# A nanobody against a Tsukamurella excisionase-family DNA-binding protein

Target sequence: MTTTQTNPSTTSDIDELRSRAAISIPRAGEILGISRANAYSLADRGELPSIALGGRRLVPTAALRAMLGVEA

Starting nanobody: QVQLQESGGGLVQAGGSLRLSCTVSGRTYAIGILGWFRQAAGKGREFVAAMDWRSGDTYHTDSVKGRFTISKDSAKNTMYLQMNSLKPEDTAVYYCAHSVTVTGPRSEDKYHNWGQGTQVTVSS

Computed backbone of the complex, before any changes:
Amino acid sequence: MTTTQTNPSTTSDIDELRSRAAISIPRAGEILGISRANAYSLADRGELPSIALGGRRLVPTAALRAMLGVEA
Amino acid sequence: QVQLQESGGGLVQAGGSLRLSCTVSGRTYAIGILGWFRQAAGKGREFVAAMDWRSGDTYHTDSVKGRFTISKDSAKNTMYLQMNSLKPEDTAVYYCAHSVTVTGPRSEDKYHNWGQGTQVTVSS
Repeated sequence: MTTTQTNPSTTSDIDELRSRAAISIPRAGEILGISRANAYSLADRGELPSIALGGRRLVPTAALRAMLGVEA
Repeated sequence: QVQLQESGGGLVQAGGSLRLSCTVSGRTYAIGILGWFRQAAGKGREFVAAMDWRSGDTYHTDSVKGRFTISKDSAKNTMYLQMNSLKPEDTAVYYCAHSVTVTGPRSEDKYHNWGQGTQVTVSS
């Protein structure tokens, strides 16, 4: 009964946003429930915050938490 | 993934009413906008109505203004489309769609996940 709810899966994903400073664009898409292609499209449009770090594009988890309304 | 399931379609006479439902499951914390689109036989898919899920702001295409009302039940993660004064021109497959953003609610390309559609047929 609780698995169709957001508790186990959602709690784990939200905990990741609190424990890590940044995540990959594909991982952000998984958390948002959209495709990898959609996640990159949002990043390209500036609708998914991303930063360049070490030759990679990453999503700051603080920005993603703000976007989702799940701040500490 | 976010999953969308439409229901409530059917056959109705012109002037009649129907209420469509769209239930969202999976990652429901990530709802920015939910929208209704429709596609008549042989035509492209067109915007009907949408709701910004957090603010409750609503948007309608001109041809349904005053006749269709969009609403929600947040506890059930369900959006409704109340369709009144139905016309044969409203005959179409109606789709529910989801976006994580709140910009461009009328643009089909802003929506990431789509339901399977529900048929609405309005006889004259």

The target was an excisionase-family DNA binding domain-containing protein from Tsukamurella, possibly a single domain of it. The structures and outcomes described here are computed predictions, plausible but never checked by experiment. Numbering runs sequentially along each chain, without an antibody scheme.

The site combined hydrophobic helix residues (Ile31, Leu32, Leu42, Met67, Leu68), a loop bearing Gly33 and Ile34, and charges at Asp13, Arg45 and Glu47. The nanobody's CDR1 lay against Ile31 and Leu32, CDR2 reached Met67, and CDR3 stretched from Leu32 to Glu47. Each step was compared with the reference, the best design so far.

## 1. R27Y

For the R27Y variant, the interface was predicted to bind worse. In CDR1, Arg27 had formed a salt bridge with the target's Asp13, hydrogen-bonded to the Glu30 backbone and packed on Ile31. Tyrosine lacks that charge and flexibility, which may explain why the variant had no reliable placement.

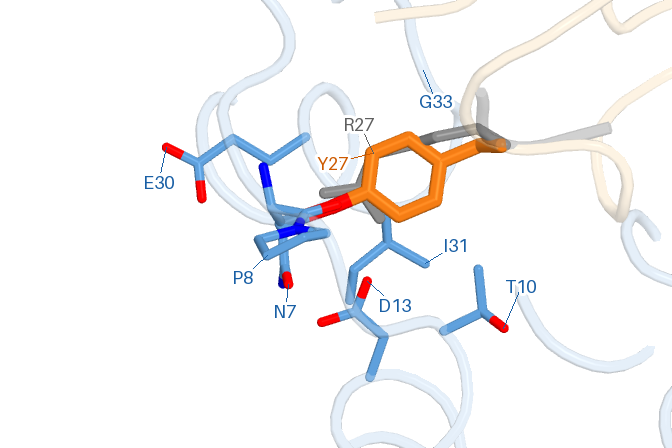
R27Y near target Asp13, Glu30 and Ile31, with the old side chain gray, the new one orange and target residues blue. Only one of the repeated predictions is pictured each time, with dashes for its possible hydrogen bonds; the text goes by what most predictions agree on, which may be fewer bonds.

## 2. H112S

The predicted binding call for H112S was a loss. His112 in CDR3 had rested on the target's Ile34 and Leu42, a surface serine is probably too small to cover. The variant's position was uncertain.

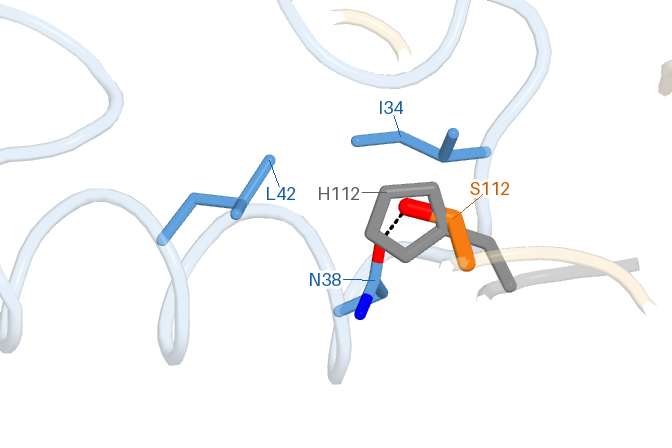
H112S beside target Ile34, Asn38 and Leu42.

## 3. R27L, Y29G, H98Y, H112I

When R27L, Y29G, H98Y and H112I were modeled together, the complex was destabilized, with no dependable pose. Tyr29 in CDR1 had packed on the target's Thr10, Ile31 and Leu68, which glycine has no side chain to do. Arg27 and His112 went too, along with CDR3's His98, which had only grazed Leu32 and Ile34, so no single swap could be blamed.

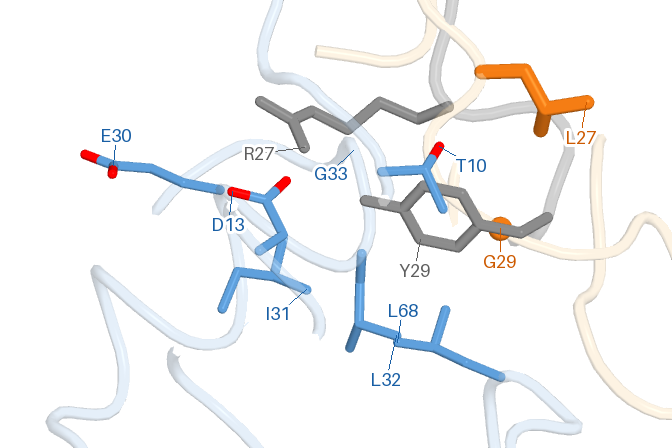
Y29G and R27L near target Thr10, Asp13, Ile31 and Leu68.

## 4. K110R

Introducing K110R gave a predicted improvement in binding. Lys110 in CDR3 had formed a salt bridge with the target's Glu47 while lying near the like-charged Arg45. Arginine kept both relationships and also packed on Arg45, perhaps because flat guanidinium groups can stack despite their charge. This became the reference.

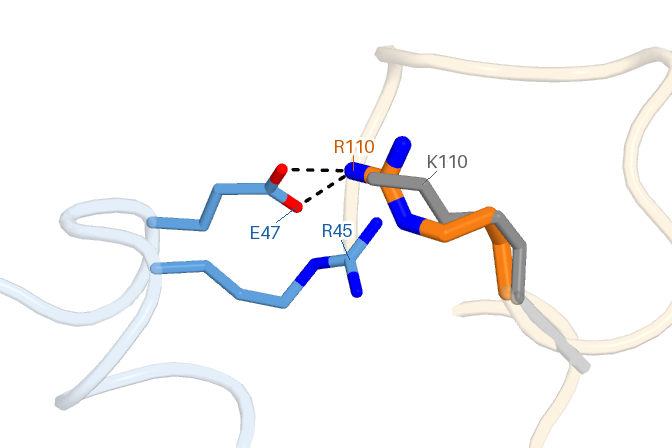
K110R beside target Arg45 and Glu47.

## 5. T101M

T101M lowered the predicted affinity relative to the reference. Thr101 in CDR3 had only brushed the target's Leu42, Glu47 and Met67. Methionine packed on Glu47, but the binder's Thr103 lost its hydrogen bond to that residue, suggesting that the longer side chain disturbed its neighbor.

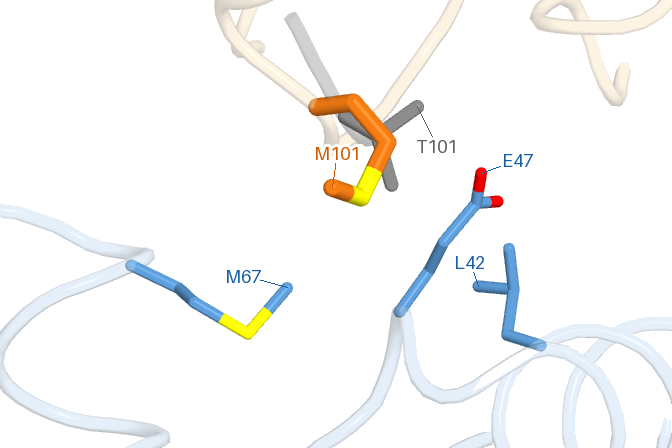
T101M near target Leu42, Glu47 and Met67.

## 6. R27K, R54S, T101E, R110T

With R27K, R54S, T101E and R110T, predicted binding weakened sharply, and the docking was unreliable. Arg54 in CDR2 had hydrogen-bonded to the target's Met67 backbone, probably beyond serine's reach. The swaps also put an acid near the target's Glu47 and removed its positive partner, a plausible but unisolated cause.

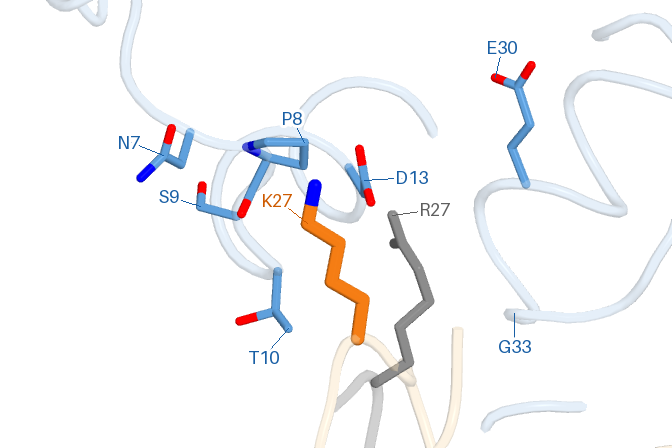
R27K, laid onto the earlier design's pose, near target Asp13, Glu30 and Gly33.

## 7. H112F

For the H112F variant, the interface was predicted to bind far worse, with no trustworthy pose. Phenylalanine might seem suited to the target's Ile34 and Leu42, but it is larger than histidine and lacks its ring nitrogens. Taken with the serine result, this suggested a need for histidine's particular size and polarity.

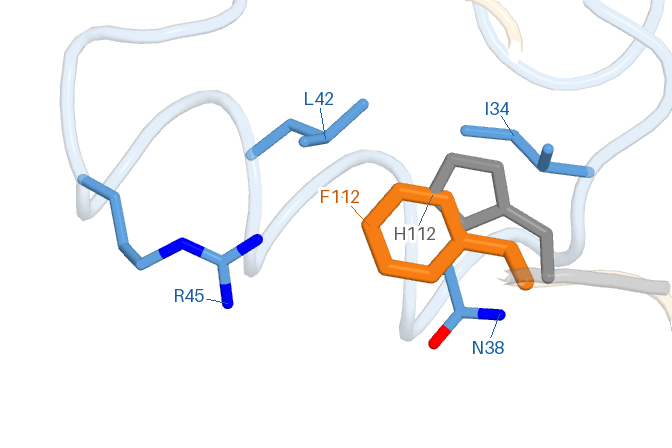
H112F among target Ile34, Asn38, Leu42 and Arg45.

## 8. R27N, A30R, R110G, H112L

The predicted call for R27N, A30R, R110G and H112L together was a large loss. Ala30 in CDR1 had sat against the target's Leu32, an awkward place for a long, charged side chain. The binder also gave up the arginines that paired with Asp13 and Glu47, and the ring that covered Leu42. No clear pose emerged to separate these effects.

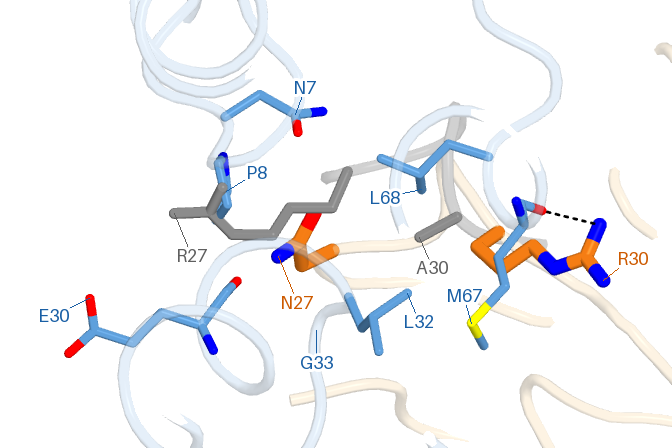
R27N and A30R near target Glu30, Leu32 and Met67.

## 9. Y29N

When Y29N was modeled, the complex was destabilized. Tyr29 had packed on the target's Thr10, Ile14, Ile31 and Leu68 and hydrogen-bonded to the Ile31 backbone. Asparagine merely skimmed Leu68 and Val70, and the binder's Val100 lost its contact with Met67. The large ring apparently filled this mostly hydrophobic patch and helped seat CDR3.

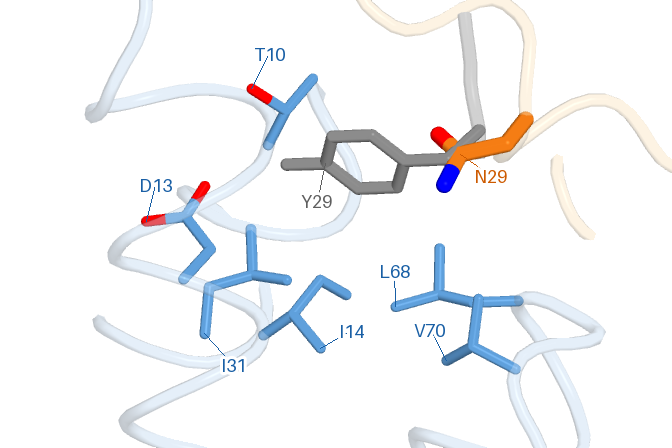
Y29N near target Thr10, Ile14, Ile31 and Leu68.

## 10. R54I, V100A, R110L, N113L

Introducing R54I, V100A, R110L and N113L brought a steep predicted decline in binding and left the pose unresolved. Arg54, Arg110 and CDR3's Asn113 had made polar contacts with the target's Met67 backbone, Glu47 and Gly33 backbone, respectively, which hydrocarbon side chains cannot make. Alanine also offered less than Val100 to pack on Leu32 and Met67. Any of these could have mattered.

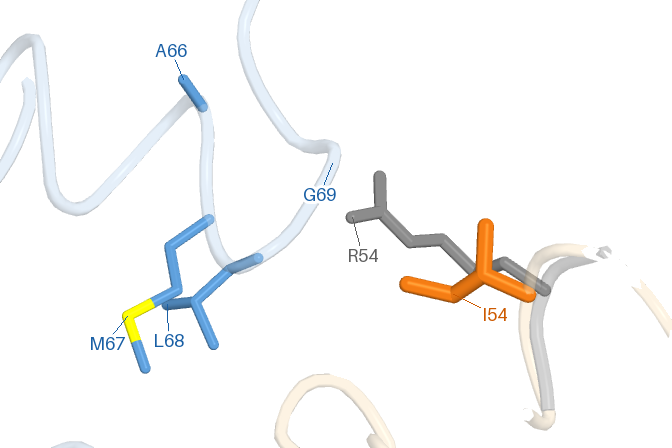
R54I, laid onto the earlier design's pose, near target Met67 and Leu68.

## 11. R27Q, G32S, T103L, D109W

Together, R27Q, G32S, T103L and D109W greatly raised the predicted affinity. Gln27 gave up the salt bridge to the target's Asp13 and the Glu30 hydrogen bond, and packed on Leu32 and Gly33. In CDR3, Leu103 traded threonine's hydrogen bond with Glu47 for packing. Trp109 lay against Arg45, where aspartate had made no steady contact; indole rings pair well with arginine. Position 32 in CDR1 had no lasting contact before or after.

Elsewhere, the binder's Gln1 gained contact with Ile34, and His112 with Asn38. Broader packing may explain the gain, though no swap could be credited alone. All four were carried into the new reference.

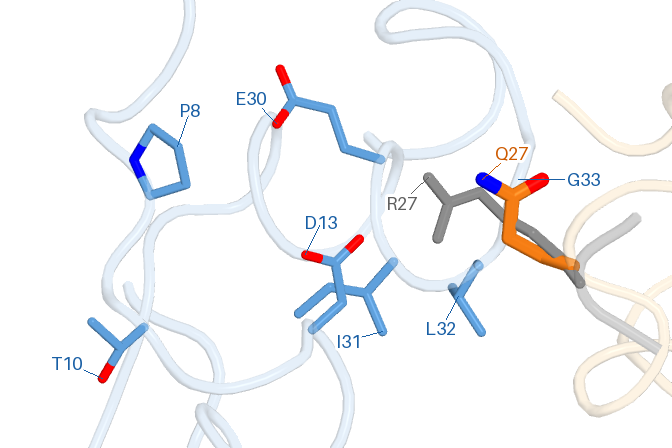
R27Q near target Asp13, Glu30, Leu32 and Gly33.

## 12. D52N

With D52N, predicted binding held about steady. Neither side chain at this CDR2 position touched the target consistently, so the charge seemed to matter little. The reference kept Asp52.

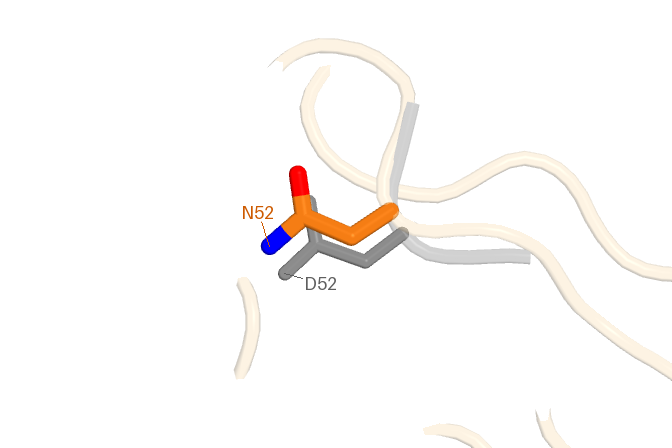
D52N, with no target residue close enough to be drawn.

## 13. Q27L, L103F, H112N, N113Y

For the variant with Q27L, L103F, H112N and N113Y, the interface was predicted to bind far worse, and its geometry was uncertain. His112 had covered the target's Ile34, Asn38 and Leu42, and Asn113 had hydrogen-bonded to Gly33. Replacing them may have been costly, but so might the greasier side chain beside Leu32 or the bulkier one against Glu47.

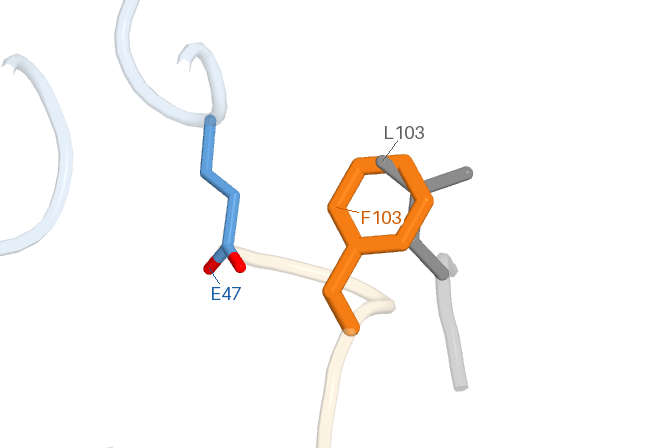
L103F beside target Glu47.

## 14. Q27R, Y29R, R54Y, W109P

The predicted call for Q27R, Y29R, R54Y and W109P was a heavy loss, without a settled pose. Arginine returned to position 27, but another replaced the Tyr29 ring on the target's hydrophobic patch. The binder also lost the arginine that hydrogen-bonded to the Met67 and Leu68 backbone and the tryptophan on Arg45. Their separate contributions were unknown.

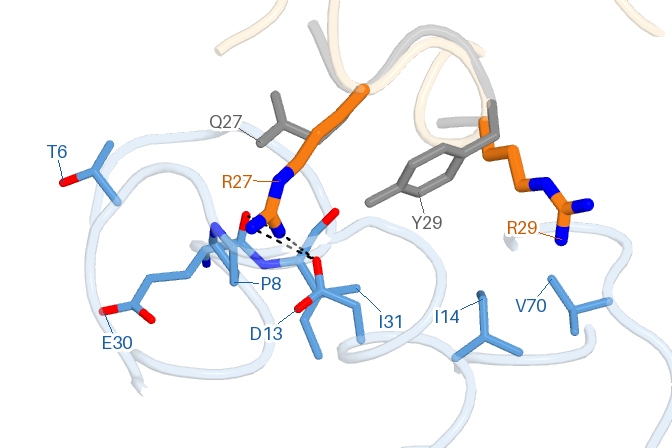
Q27R and Y29R near target Asp13, Ile14, Glu30 and Ile31.

## 15. V102A

When V102A was modeled, the complex was stabilized. Neither residue at this CDR3 position made steady contact with the target, so the contacts did not explain the gain. Ala102 joined the reference.

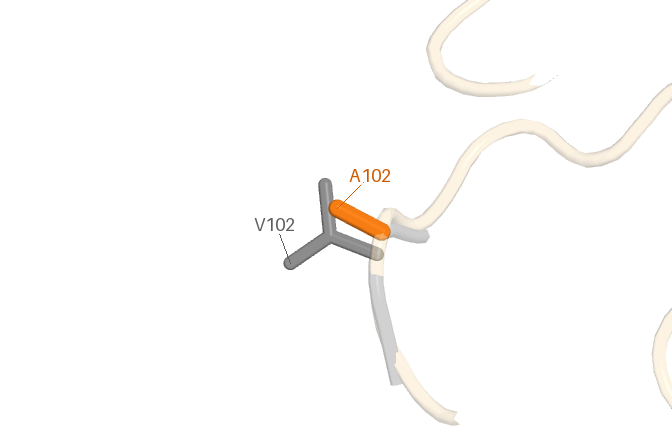
V102A, with no target residue near enough to be drawn.

## 16. R110D

Introducing R110D produced a large predicted decline in binding. Aspartate replaced the like-charge pairing with the target's Arg45 with a salt bridge, but the bridge to Glu47 disappeared and Trp109 no longer packed on Arg45. New hydrogen bonds, from Gln27 to the Glu30 backbone and from the His112 backbone to Asn38, did not compensate. Pairing with Glu47 and keeping the tryptophan seated apparently mattered more than neutralizing Arg45.

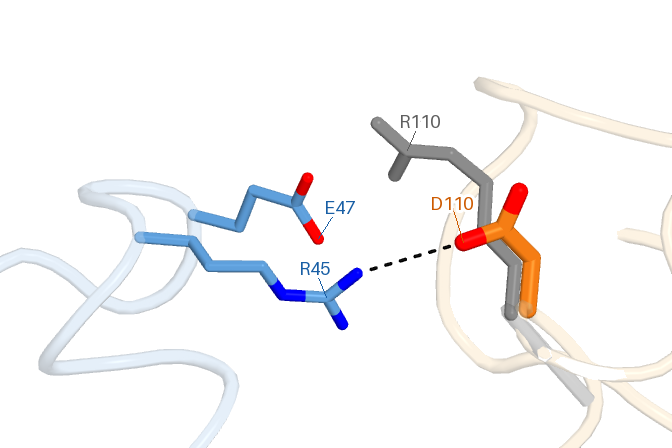
R110D beside target Arg45 and Glu47.

## 17. A30V

A30V lowered the predicted affinity considerably, and the binder could not be placed with confidence. Ala30 had packed directly on the target's Leu32, and there was probably no room for valine's branched side chain.

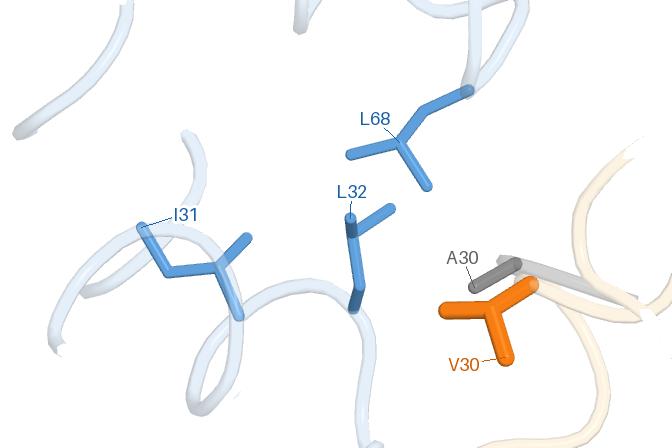
A30V near target Ile31, Leu32 and Leu68.

## 18. Y29L, R54L, L103Y, R110N

With Y29L, R54L, L103Y and R110N, predicted binding weakened greatly, and no firm pose was found. Leucine could not reproduce the hydrogen bonds of Tyr29 or Arg54 to the target's backbone. Beside Glu47, position 103 grew bulkier and position 110 lost its charge. The damage could not be apportioned.

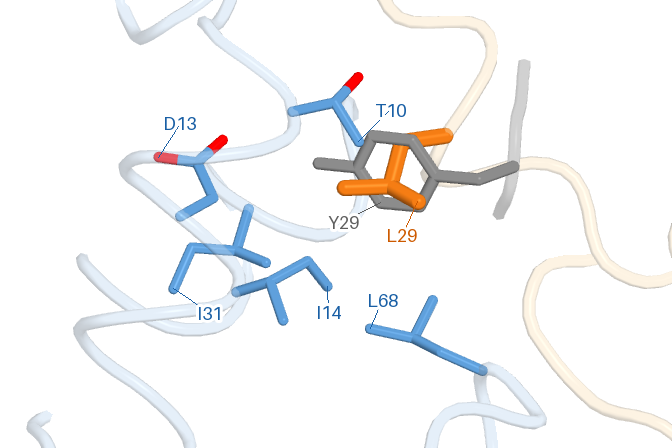
Y29L near target Thr10, Ile14, Ile31 and Leu68.

## What this target wants

The best design was the reference from step 15, carrying R27Q, G32S, V102A, T103L, D109W and K110R. It was predicted to bind far better than the start, though confidence in its interface was only moderate.

Final nanobody: QVQLQESGGGLVQAGGSLRLSCTVSGQTYAISILGWFRQAAGKGREFVAAMDWRSGDTYHTDSVKGRFTISKDSAKNTMYLQMNSLKPEDTAVYYCAHSVTALGPRSEWRYHNWGQGTQVTVSS

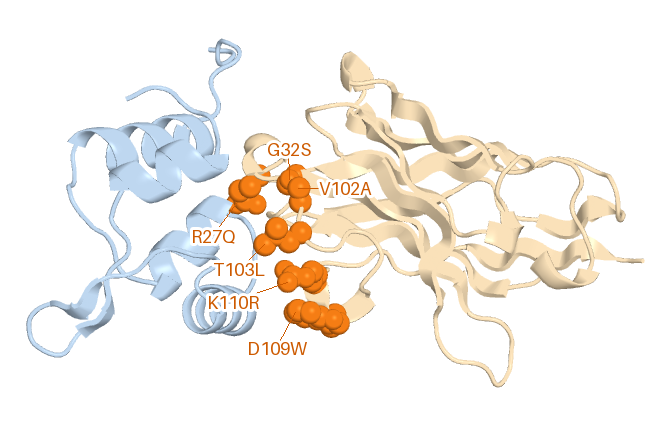
The whole final complex, with the target pale blue, the binder pale orange and the side chains that differ from the start as orange spheres.

The predictions favored a large ring at binder position 29 against the target's Ile31 and Leu68, a small alanine at 30 against Leu32, and histidine at 112 over Ile34, Asn38 and Leu42. At 110 they favored a positive charge facing Glu47, with arginine ahead of lysine, despite the nearby Arg45. Alanine was preferred to valine at 102, for unclear reasons.

Gln27 on Leu32 and Gly33, Leu103 on Glu47 and Trp109 on Arg45 were favored as a group, together with Ser32. Arg54 and Asn113 supplied hydrogen bonds to the target's backbone, and Val100 packed on Leu32 and Met67, but none was tested alone. The binder's Gln1 and Val2 also touched the Gly33–Ile34 loop.

The predictions argued against tyrosine at 27, a small polar residue at 29, extra bulk at 30 or 101, an acid at 110, and serine or phenylalanine at 112.